# Antibody Fv variants against a Brucellaceae DUF3303 domain-containing protein

Target sequence: MQSGDKQVFQIQKSFGLELGRFRLKEGMSEAALQEAYQAMVTNHLSKQSGWCGQHLVKLGDGIFLDVAFAQTEDHAKTICASWRDQPVCDTFLAFIEPISMEFGTVL

Starting Fv: VH: QVQLQESGPGLVKPSQTLSLTCSFSGFSLTRGSYGVGWIRQPSGKGLEWLAHIWSDDTKNYNPSLKSRLTISKDTSKNQVSLKITSVTAADTAVYFCARLILWMKSFDSWGQGTLVTVSS VL: DIQMTQSTSSLSASVGDRVTITCRASQSINGLLNWYQQKPGKAVKLLIYWADTLESGVPSRFSGSGSGTDYTLTISSLQQEDFATYFCQQSKTSRITFGQGTKLEIK

Here is the predicted structure of the unmutated complex.
């Protein structure tokens, strides 16, 4: 059995994926966005059943991507629904203008 | 834990202004990505969206009714209000308020509704 | 504006049946489609959002599917408590519209 402490990033077939695209609201700090994202992951998302990791990605033209993996696509959807009524998630959401949300399964 | 409750006059005479209040608990419109919307349903008919307001005070109105509608919020009281001017019998309906979630773009929690009758 | 059409205004089925309710948009809504359940004298209940994502606490016998303009709600094994009217709703635009509803009657 492999030690999880030394694993870098692992992606398995059949993992669930959640992709959220958004812009940073005008006048908001990218550094503060990163801090709010980390707090949300640390204090809420990483504690959810089936969570497998996630990353905030900066794309061109002011677009950001939240790339989240879970054990299954159903876990990804359940974790996404768990954002509701969480202060740490509300803090992150106050920075962003959402563009799109997609779910998938790793082939 | 999230609850919404509508209050209104019950009976309104034609040509008057209908005023509705949504009182809610379990969330706030001071920040975050929540909104509150109003939806009505005439007896035996479908659901018609009227308006919604977001925590940042952004407002959207049903264009067929837009000139008659005013939505506002009082964040300190956890209330959202809707006014409909110049009512007619066609405005008789059950009126619901519901929480709108920005990133889900759906109404996840609804009030029980309040009946408003427009009658002379 | 985007019109939502539920071509069947009512249908009857027996407990245990598989039931499908359809909803058509007048233009593509990119999966921004929600389903609601309304029982007489009760608050409206969100069942499905983003076309296929099950709301927390909704029984797994409910599922949604579709893309573009054509969407379906499926109840895999109808229960007596599923007697209700079902509405689809698009959120592609800020001008929200509902289908006219489909009343499900249990024999």
């Amino acid at each position: 059995m492999q030690s999880g402490d030394k694993q870098v990033f692992q992606i398995q077939k059949s993992f669930g994926l959640e992709l959220g695209r958004f812009r940073l609201k005008e006048g908001m700090s990218e550094a503060a966005l990163q801090e709010a994202y980390q707090a949300m992951v640390t204090n809420h998302l990483s504690k959810q059943s089936g969570w497998c990791g996630q990353h905030l990605v900066k794309l061109g033209d002011g677009i950001f991507l939240d790339v989240a993996f879970a054990q299954t696509e159903d876990h990804a959807k359940t974790i996404c629904a768990s954002w509701r009524d969480q202060p740490v998630c509300d803090t992150f959401l106050a920075f962003i203008e959402p563009i799109s949300m997609e779910f998938g399964t790793v082939l | 834990q999230v609850q919404l409750q509508e209050s209104g006059p019950g009976l309104v005479k034609p040509s008057q202004t209908l005023s509705l209040t949504c009182s809610f608990s379990g969330f706030s419109l001071t920040r975050g990505s929540y909104g509150v919307g109003w939806i009505r349903q005439p007896s035996g008919k479908g659901l018609e969206w009227l308006a919604h307001i977001w925590s940042d005070d952004t407002k959207n109105y049903n264009p067929s009714l837009k000139s008659r509608l005013t939505i506002s919020k009082d964040t300190s009281k956890n209330q959202v209000s809707l006014k409909i001017t110049s009512v007619t019998a066609a405005d008789t309906a059950v009126y619901f308020c519901a929480r709108l979630i920005l990133w889900m773009k759906s109404f996840d929690s609804w009030g029980q509704g309040t009946l408003v009758t427009v009658s002379s | 504006d985007i019109q939502m059409t539920q071509s069947t205004s009512s249908l009857s089925a027996s407990v245990g049946d598989r039931v499908t309710i359809t909803c058509r948009a007048s233009q593509s809504i990119n999966g921004l489609l929600n389903w609601y359940q309304q029982k007489p004298g009760k608050a409206v209940k969100l069942l499905i959002y983003w076309a296929d994502t099950l709301e927390s606490g909704v029984p797994s016998r409910f599922s949604g599917s579709g893309s573009g303009t054509d969407y379906t709600l499926t109840i895999s094994s109808l229960q007596q408590e599923d007697f209700a009217t079902y509405f689809c709703q698009q959120s592609k635009t800020s001008r929200i519209t509902f289908g006219q509803g489909t009343k499900l009657e249990i024999k």

HC and LC mark the binder's heavy and light chains, and unprefixed residues belong to the target. Numbering is sequential along each chain. All structures and binding outcomes here are computed, with nothing measured at the bench.

The site spans helical residues, including K77, C80, W83, D90 and L93, a loop carrying R84 and D85, and strand residues P98, M101 and F103. At the start, HC W103 and LC W50 cover nonpolar surface around C80. Salt bridges join R84 to HC D108 and LC E55, D85 to HC R99, and K77 to LC D52. Each mutant is built on the incumbent, the best design so far.

## 1. HC M104L

HC M104L, in CDR-H3, is predicted to improve binding. Methionine rests against R84, while leucine touches A81 as well, and HC R31 gains a hydrogen bond to T91. The branched side chain may fit this surface more closely. The mutant becomes the incumbent.

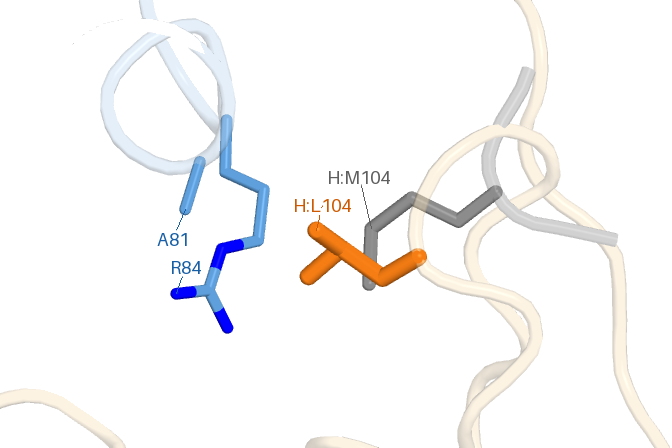
HC M104L beside A81 and R84, with the old side chain gray, the new one orange and target residues blue. Only one of the repeated predictions is pictured each time, with dashes for its possible hydrogen bonds; the discussion ignores those that don't recur across predictions.

## 2. HC N60Y

With HC N60Y, the design ranks lower. Neither residue at this CDR-H2 position keeps contact with the target. The hydrogen bond from HC R31 to T91 disappears, but local contacts do not explain the result. The swap is dropped.

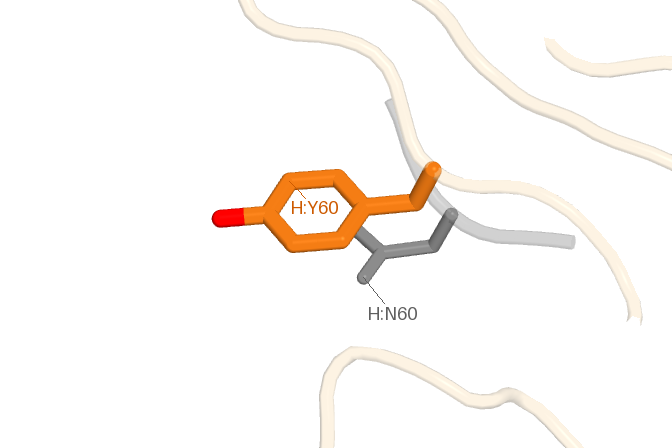
HC N60Y, with no target residue near enough to draw.

## 3. LC T53A

The predicted effect of LC T53A is positive. Threonine in this CDR-L2 position only grazes K77, whereas alanine settles against it. A smaller, nonpolar side chain may let the lysine's hydrocarbon stem approach more easily. The swap is carried forward.

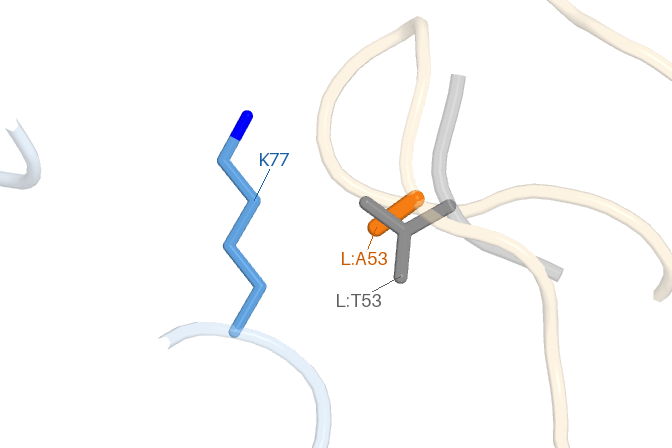
LC T53A next to K77.

## 4. HC G32A

Predicted binding is reduced by HC G32A. In CDR-H1, alanine reaches L93 and A94 where glycine has no lasting contact. HC S33 gains hydrogen bonds to D90, HC Y34 leaves D90 for a new bond to D85, and HC L104 loses A81. This rearrangement seems to cost more than the methyl group adds, and the incumbent stays.

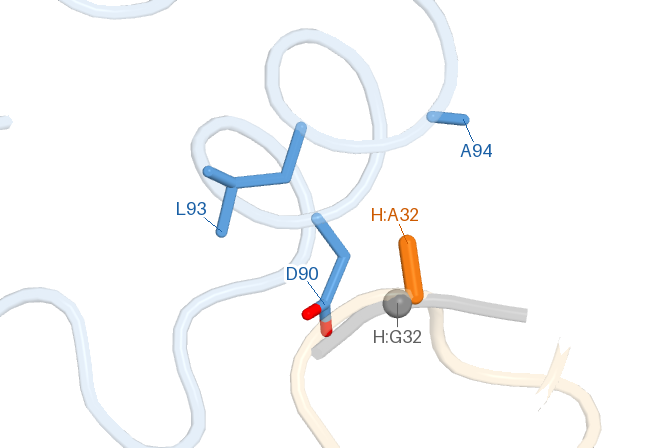
HC G32A with D90, L93 and A94.

## 5. HC I101S

HC I101S ranks far lower and is discarded. The CDR-H3 isoleucine lies against R84, which serine hardly reaches. HC W103 also loses R84, HC L104 loses A81 and LC W50 loses K77, despite gains at D90 and P98. Nonpolar bulk here probably supports both the arginine and the surrounding packing.

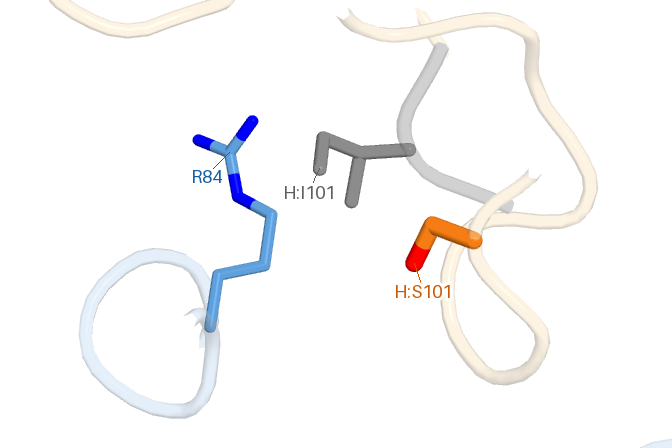
HC I101S beside R84.

## 6. HC R99K

HC R99K is predicted to impair binding severely. The CDR-H3 arginine forms a salt bridge with D85, although it sits near the like-charged R84. Lysine keeps the charge but holds no target contact, suggesting that arginine's reach and forked tip matter. A new bridge from HC D56 to K25 does not compensate, so arginine stays.

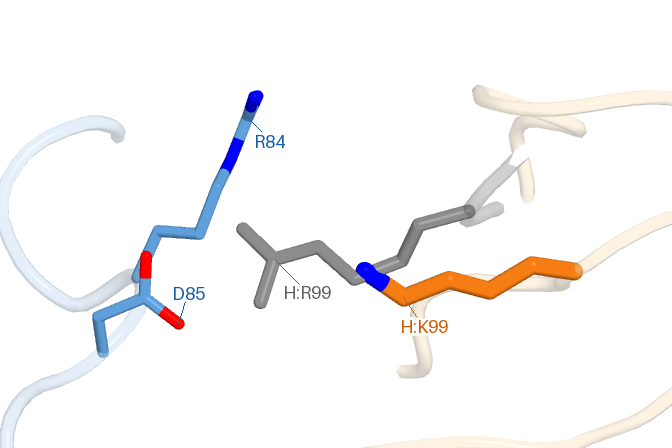
HC R99K near R84 and D85.

## 7. LC W50S

For LC W50S, the predicted effect is strongly negative. The CDR-L2 tryptophan spreads across K77, C80, M101 and F103, while serine retains only K77. New hydrogen bonds to K77, from the serine's backbone and from LC Y49, appear to be poor substitutes for broad aromatic cover. The incumbent holds.

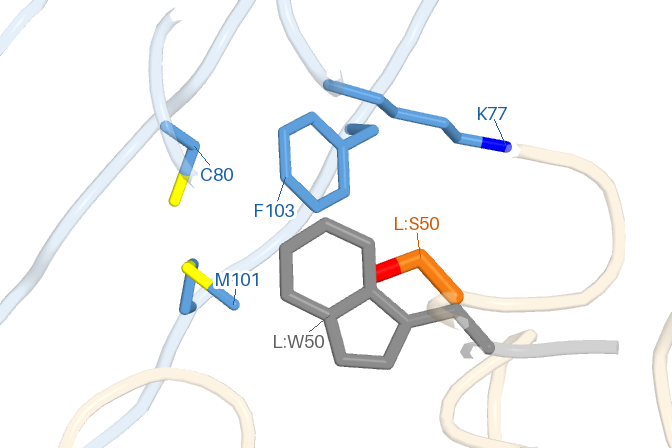
LC W50S with K77, C80, M101 and F103.

## 8. HC D108G

Predicted binding is greatly reduced with HC D108G. Glycine removes this CDR-H3 position's salt bridge to R84. HC L104 also slips off R84, and LC A53 off K77. The carboxylate likely helps position the arginine for its other partners. Aspartate is retained.

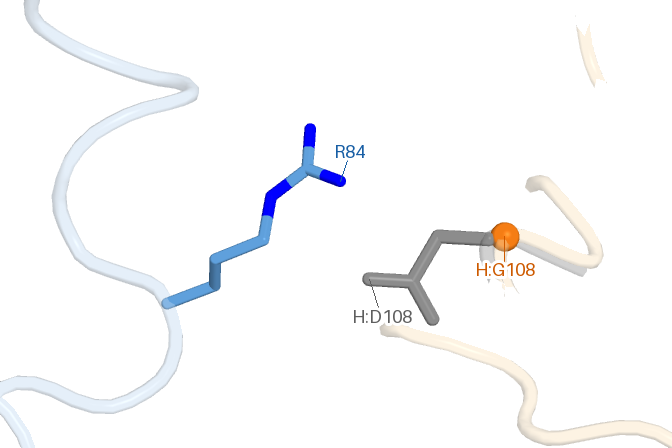
HC D108G next to R84.

## 9. HC F27V, HC L104D and LC Y49M

Together, HC F27V, HC L104D and LC Y49M rank lower. HC position 27, in CDR-H1, only brushes D85 with either residue. HC D104 trades nonpolar contact with A81 and R84 for a salt bridge to R84. In the framework, LC Y49 rests on A81, whereas methionine merely skims A81 and R84. HC W103 loses its hydrogen bond to the C80 backbone. Lost packing may outweigh the added charge pair, but no single swap can be blamed. None is kept.

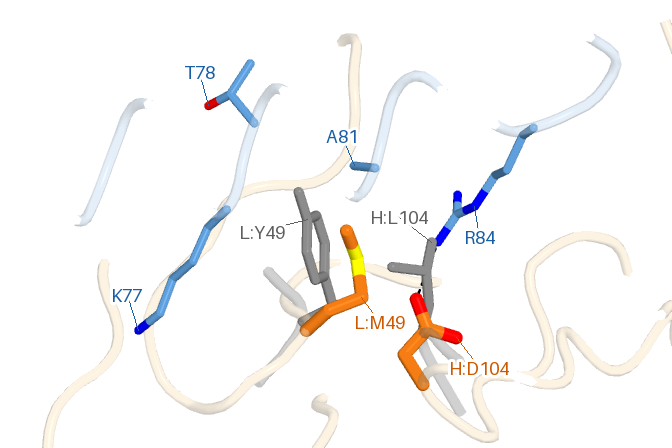
HC L104D and LC Y49M with K77, T78, A81 and R84.

## 10. HC I101V

HC I101V is predicted to impair binding. Valine still contacts R84, and the only loss is HC Y34's packing against D90. The penalty is milder than with serine, consistent with a position that favors a full-sized hydrophobic side chain. Isoleucine stays.

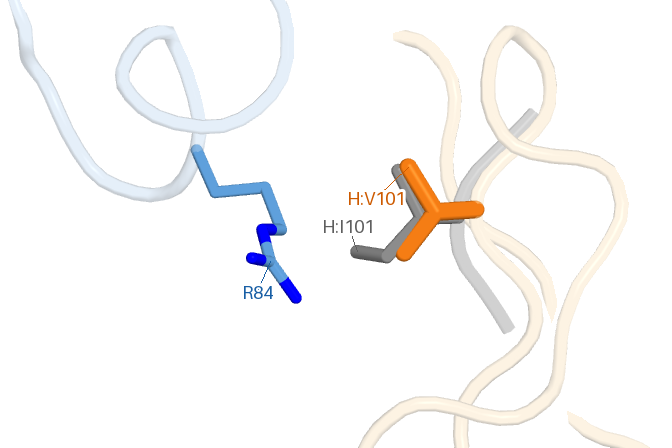
HC I101V beside R84.

## 11. HC R99H

The HC R99H mutant ranks far lower and is set aside. Its complex cannot be modelled reliably, so no new contacts can be read. Histidine is shorter than arginine and mostly neutral, which would plausibly forfeit the D85 salt bridge.

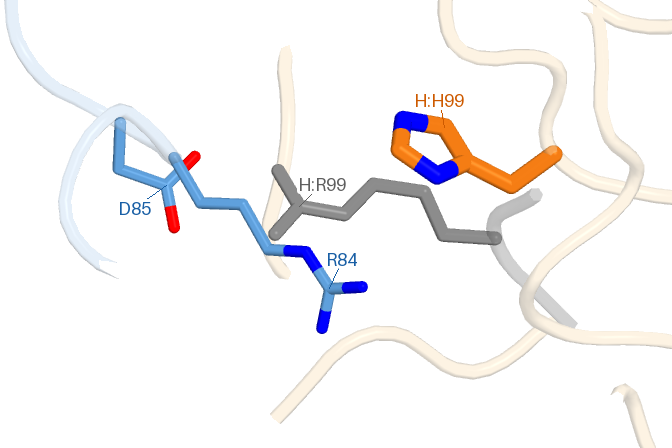
HC R99H with R84 and D85.

## 12. HC G32A, HC L104M and LC L32N

With HC G32A, HC L104M and LC L32N combined, predicted binding is greatly improved. In CDR-L1, asparagine hydrogen-bonds to the M101 backbone, where leucine has no stable contact. HC M104 keeps the contacts with A81 and R84. HC A32 again meets L93 and A94, and now also bonds to D90 through its backbone. As before, HC S33 engages D90 while HC Y34 shifts toward D85.

HC G32A alone ranks lower, as does methionine relative to leucine in mutant 1. The asparagine's bond or cooperation among the swaps could therefore explain the gain, but no mutant separates these possibilities. All three enter the incumbent.

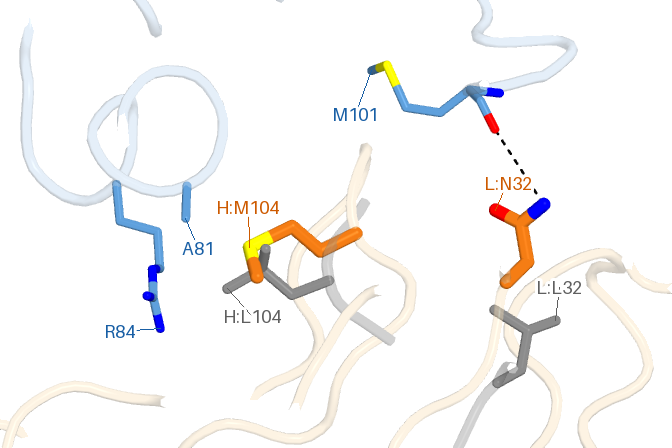
HC L104M and LC L32N with A81, R84 and M101.

## 13. HC D56E

HC D56E leaves predicted binding essentially unchanged. The CDR-H2 aspartate pairs with K25, and the longer glutamate loses that contact. This salt bridge seems to contribute little, perhaps because water competes for it. The incumbent keeps aspartate.

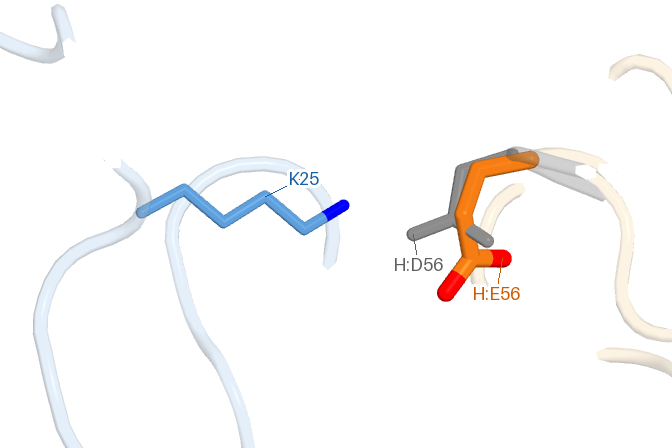
HC D56E near K25.

## 14. HC M104F

HC M104F has a strongly negative predicted effect. Methionine lies against A81 and R84; phenylalanine keeps A81 but leaves R84 for C80, M101 and F103. Although neighbors gain nonpolar contacts, HC R99 loses its D85 bridge, HC W103 its C80 backbone bond, and HC A32 its contact with A94. The rigid ring probably displaces these interactions. Methionine stays.

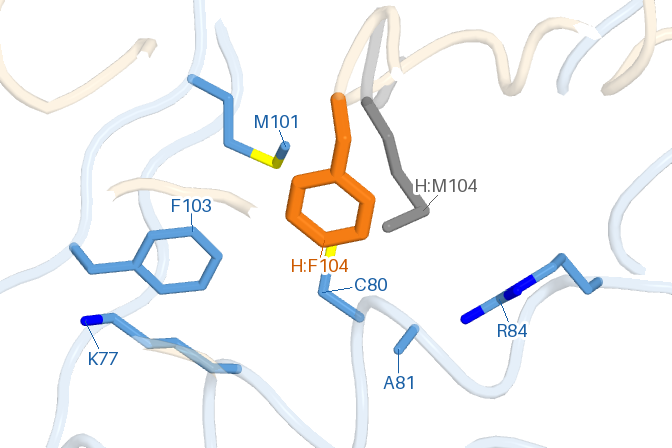
HC M104F among K77, C80, A81, R84, M101 and F103.

## 15. HC L102I, HC D108R and LC N32S

The mutant carrying HC L102I, HC D108R and LC N32S ranks far lower. In CDR-H3, HC I102 keeps P98 and adds L93, while HC R108 replaces the R84 salt bridge with a like-charge contact. LC S32 loses the M101 backbone bond, and HC S33 loses its bonds to D90. Repulsion at R84 is a plausible cause, given mutant 8, but the swaps are not tested separately. None is carried forward.

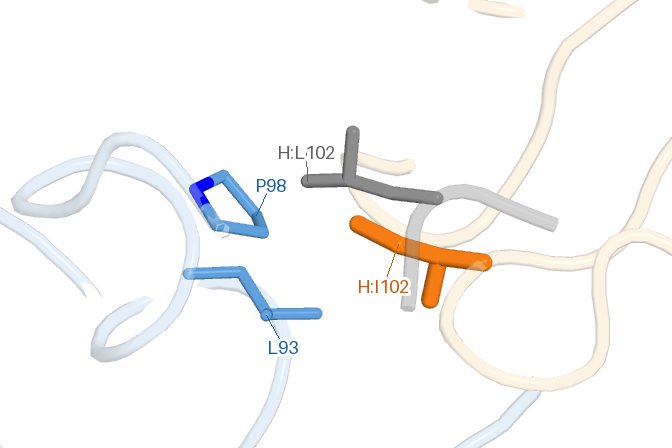
HC L102I with L93 and P98.

## The final design and what the target favors

Mutant 12 is the best overall: VH: QVQLQESGPGLVKPSQTLSLTCSFSGFSLTRASYGVGWIRQPSGKGLEWLAHIWSDDTKNYNPSLKSRLTISKDTSKNQVSLKITSVTAADTAVYFCARLILWMKSFDSWGQGTLVTVSS VL: DIQMTQSTSSLSASVGDRVTITCRASQSINGNLNWYQQKPGKAVKLLIYWADALESGVPSRFSGSGSGTDYTLTISSLQQEDFATYFCQQSKTSRITFGQGTKLEIK

It differs from the start by HC G32A, LC L32N and LC T53A, with HC position 104 back at methionine. It ranks far higher than the start, and its interface is predicted with confidence.

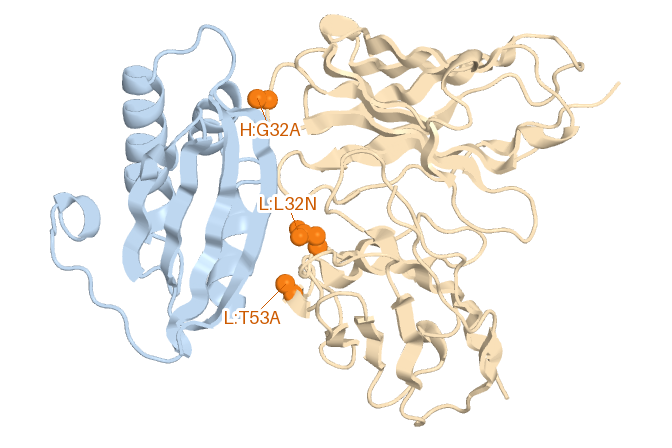
The final complex, with the target pale blue, the binder pale orange and side chains that differ from the start as orange spheres.

The predictions favor a binder organized around R84 and D85, with aspartate at HC 108, arginine at HC 99 and hydrophobic isoleucine at HC 101. They favor a broad aromatic ring at LC 50, small alanine at LC 53 and an aliphatic methionine or leucine at HC 104. Alanine at HC 32 and asparagine at LC 32 are supported as a combination with HC M104. HC W103, LC D52 and LC E55 also line the modelled interface, though no swap tests them.

The changes to avoid are shrinking HC I101 or LC W50, substituting lysine or histidine for HC R99, removing the negative charge at HC 108 and placing phenylalanine at HC 104. In these models, extra contacts elsewhere do not make up for a lost salt bridge to R84 or D85.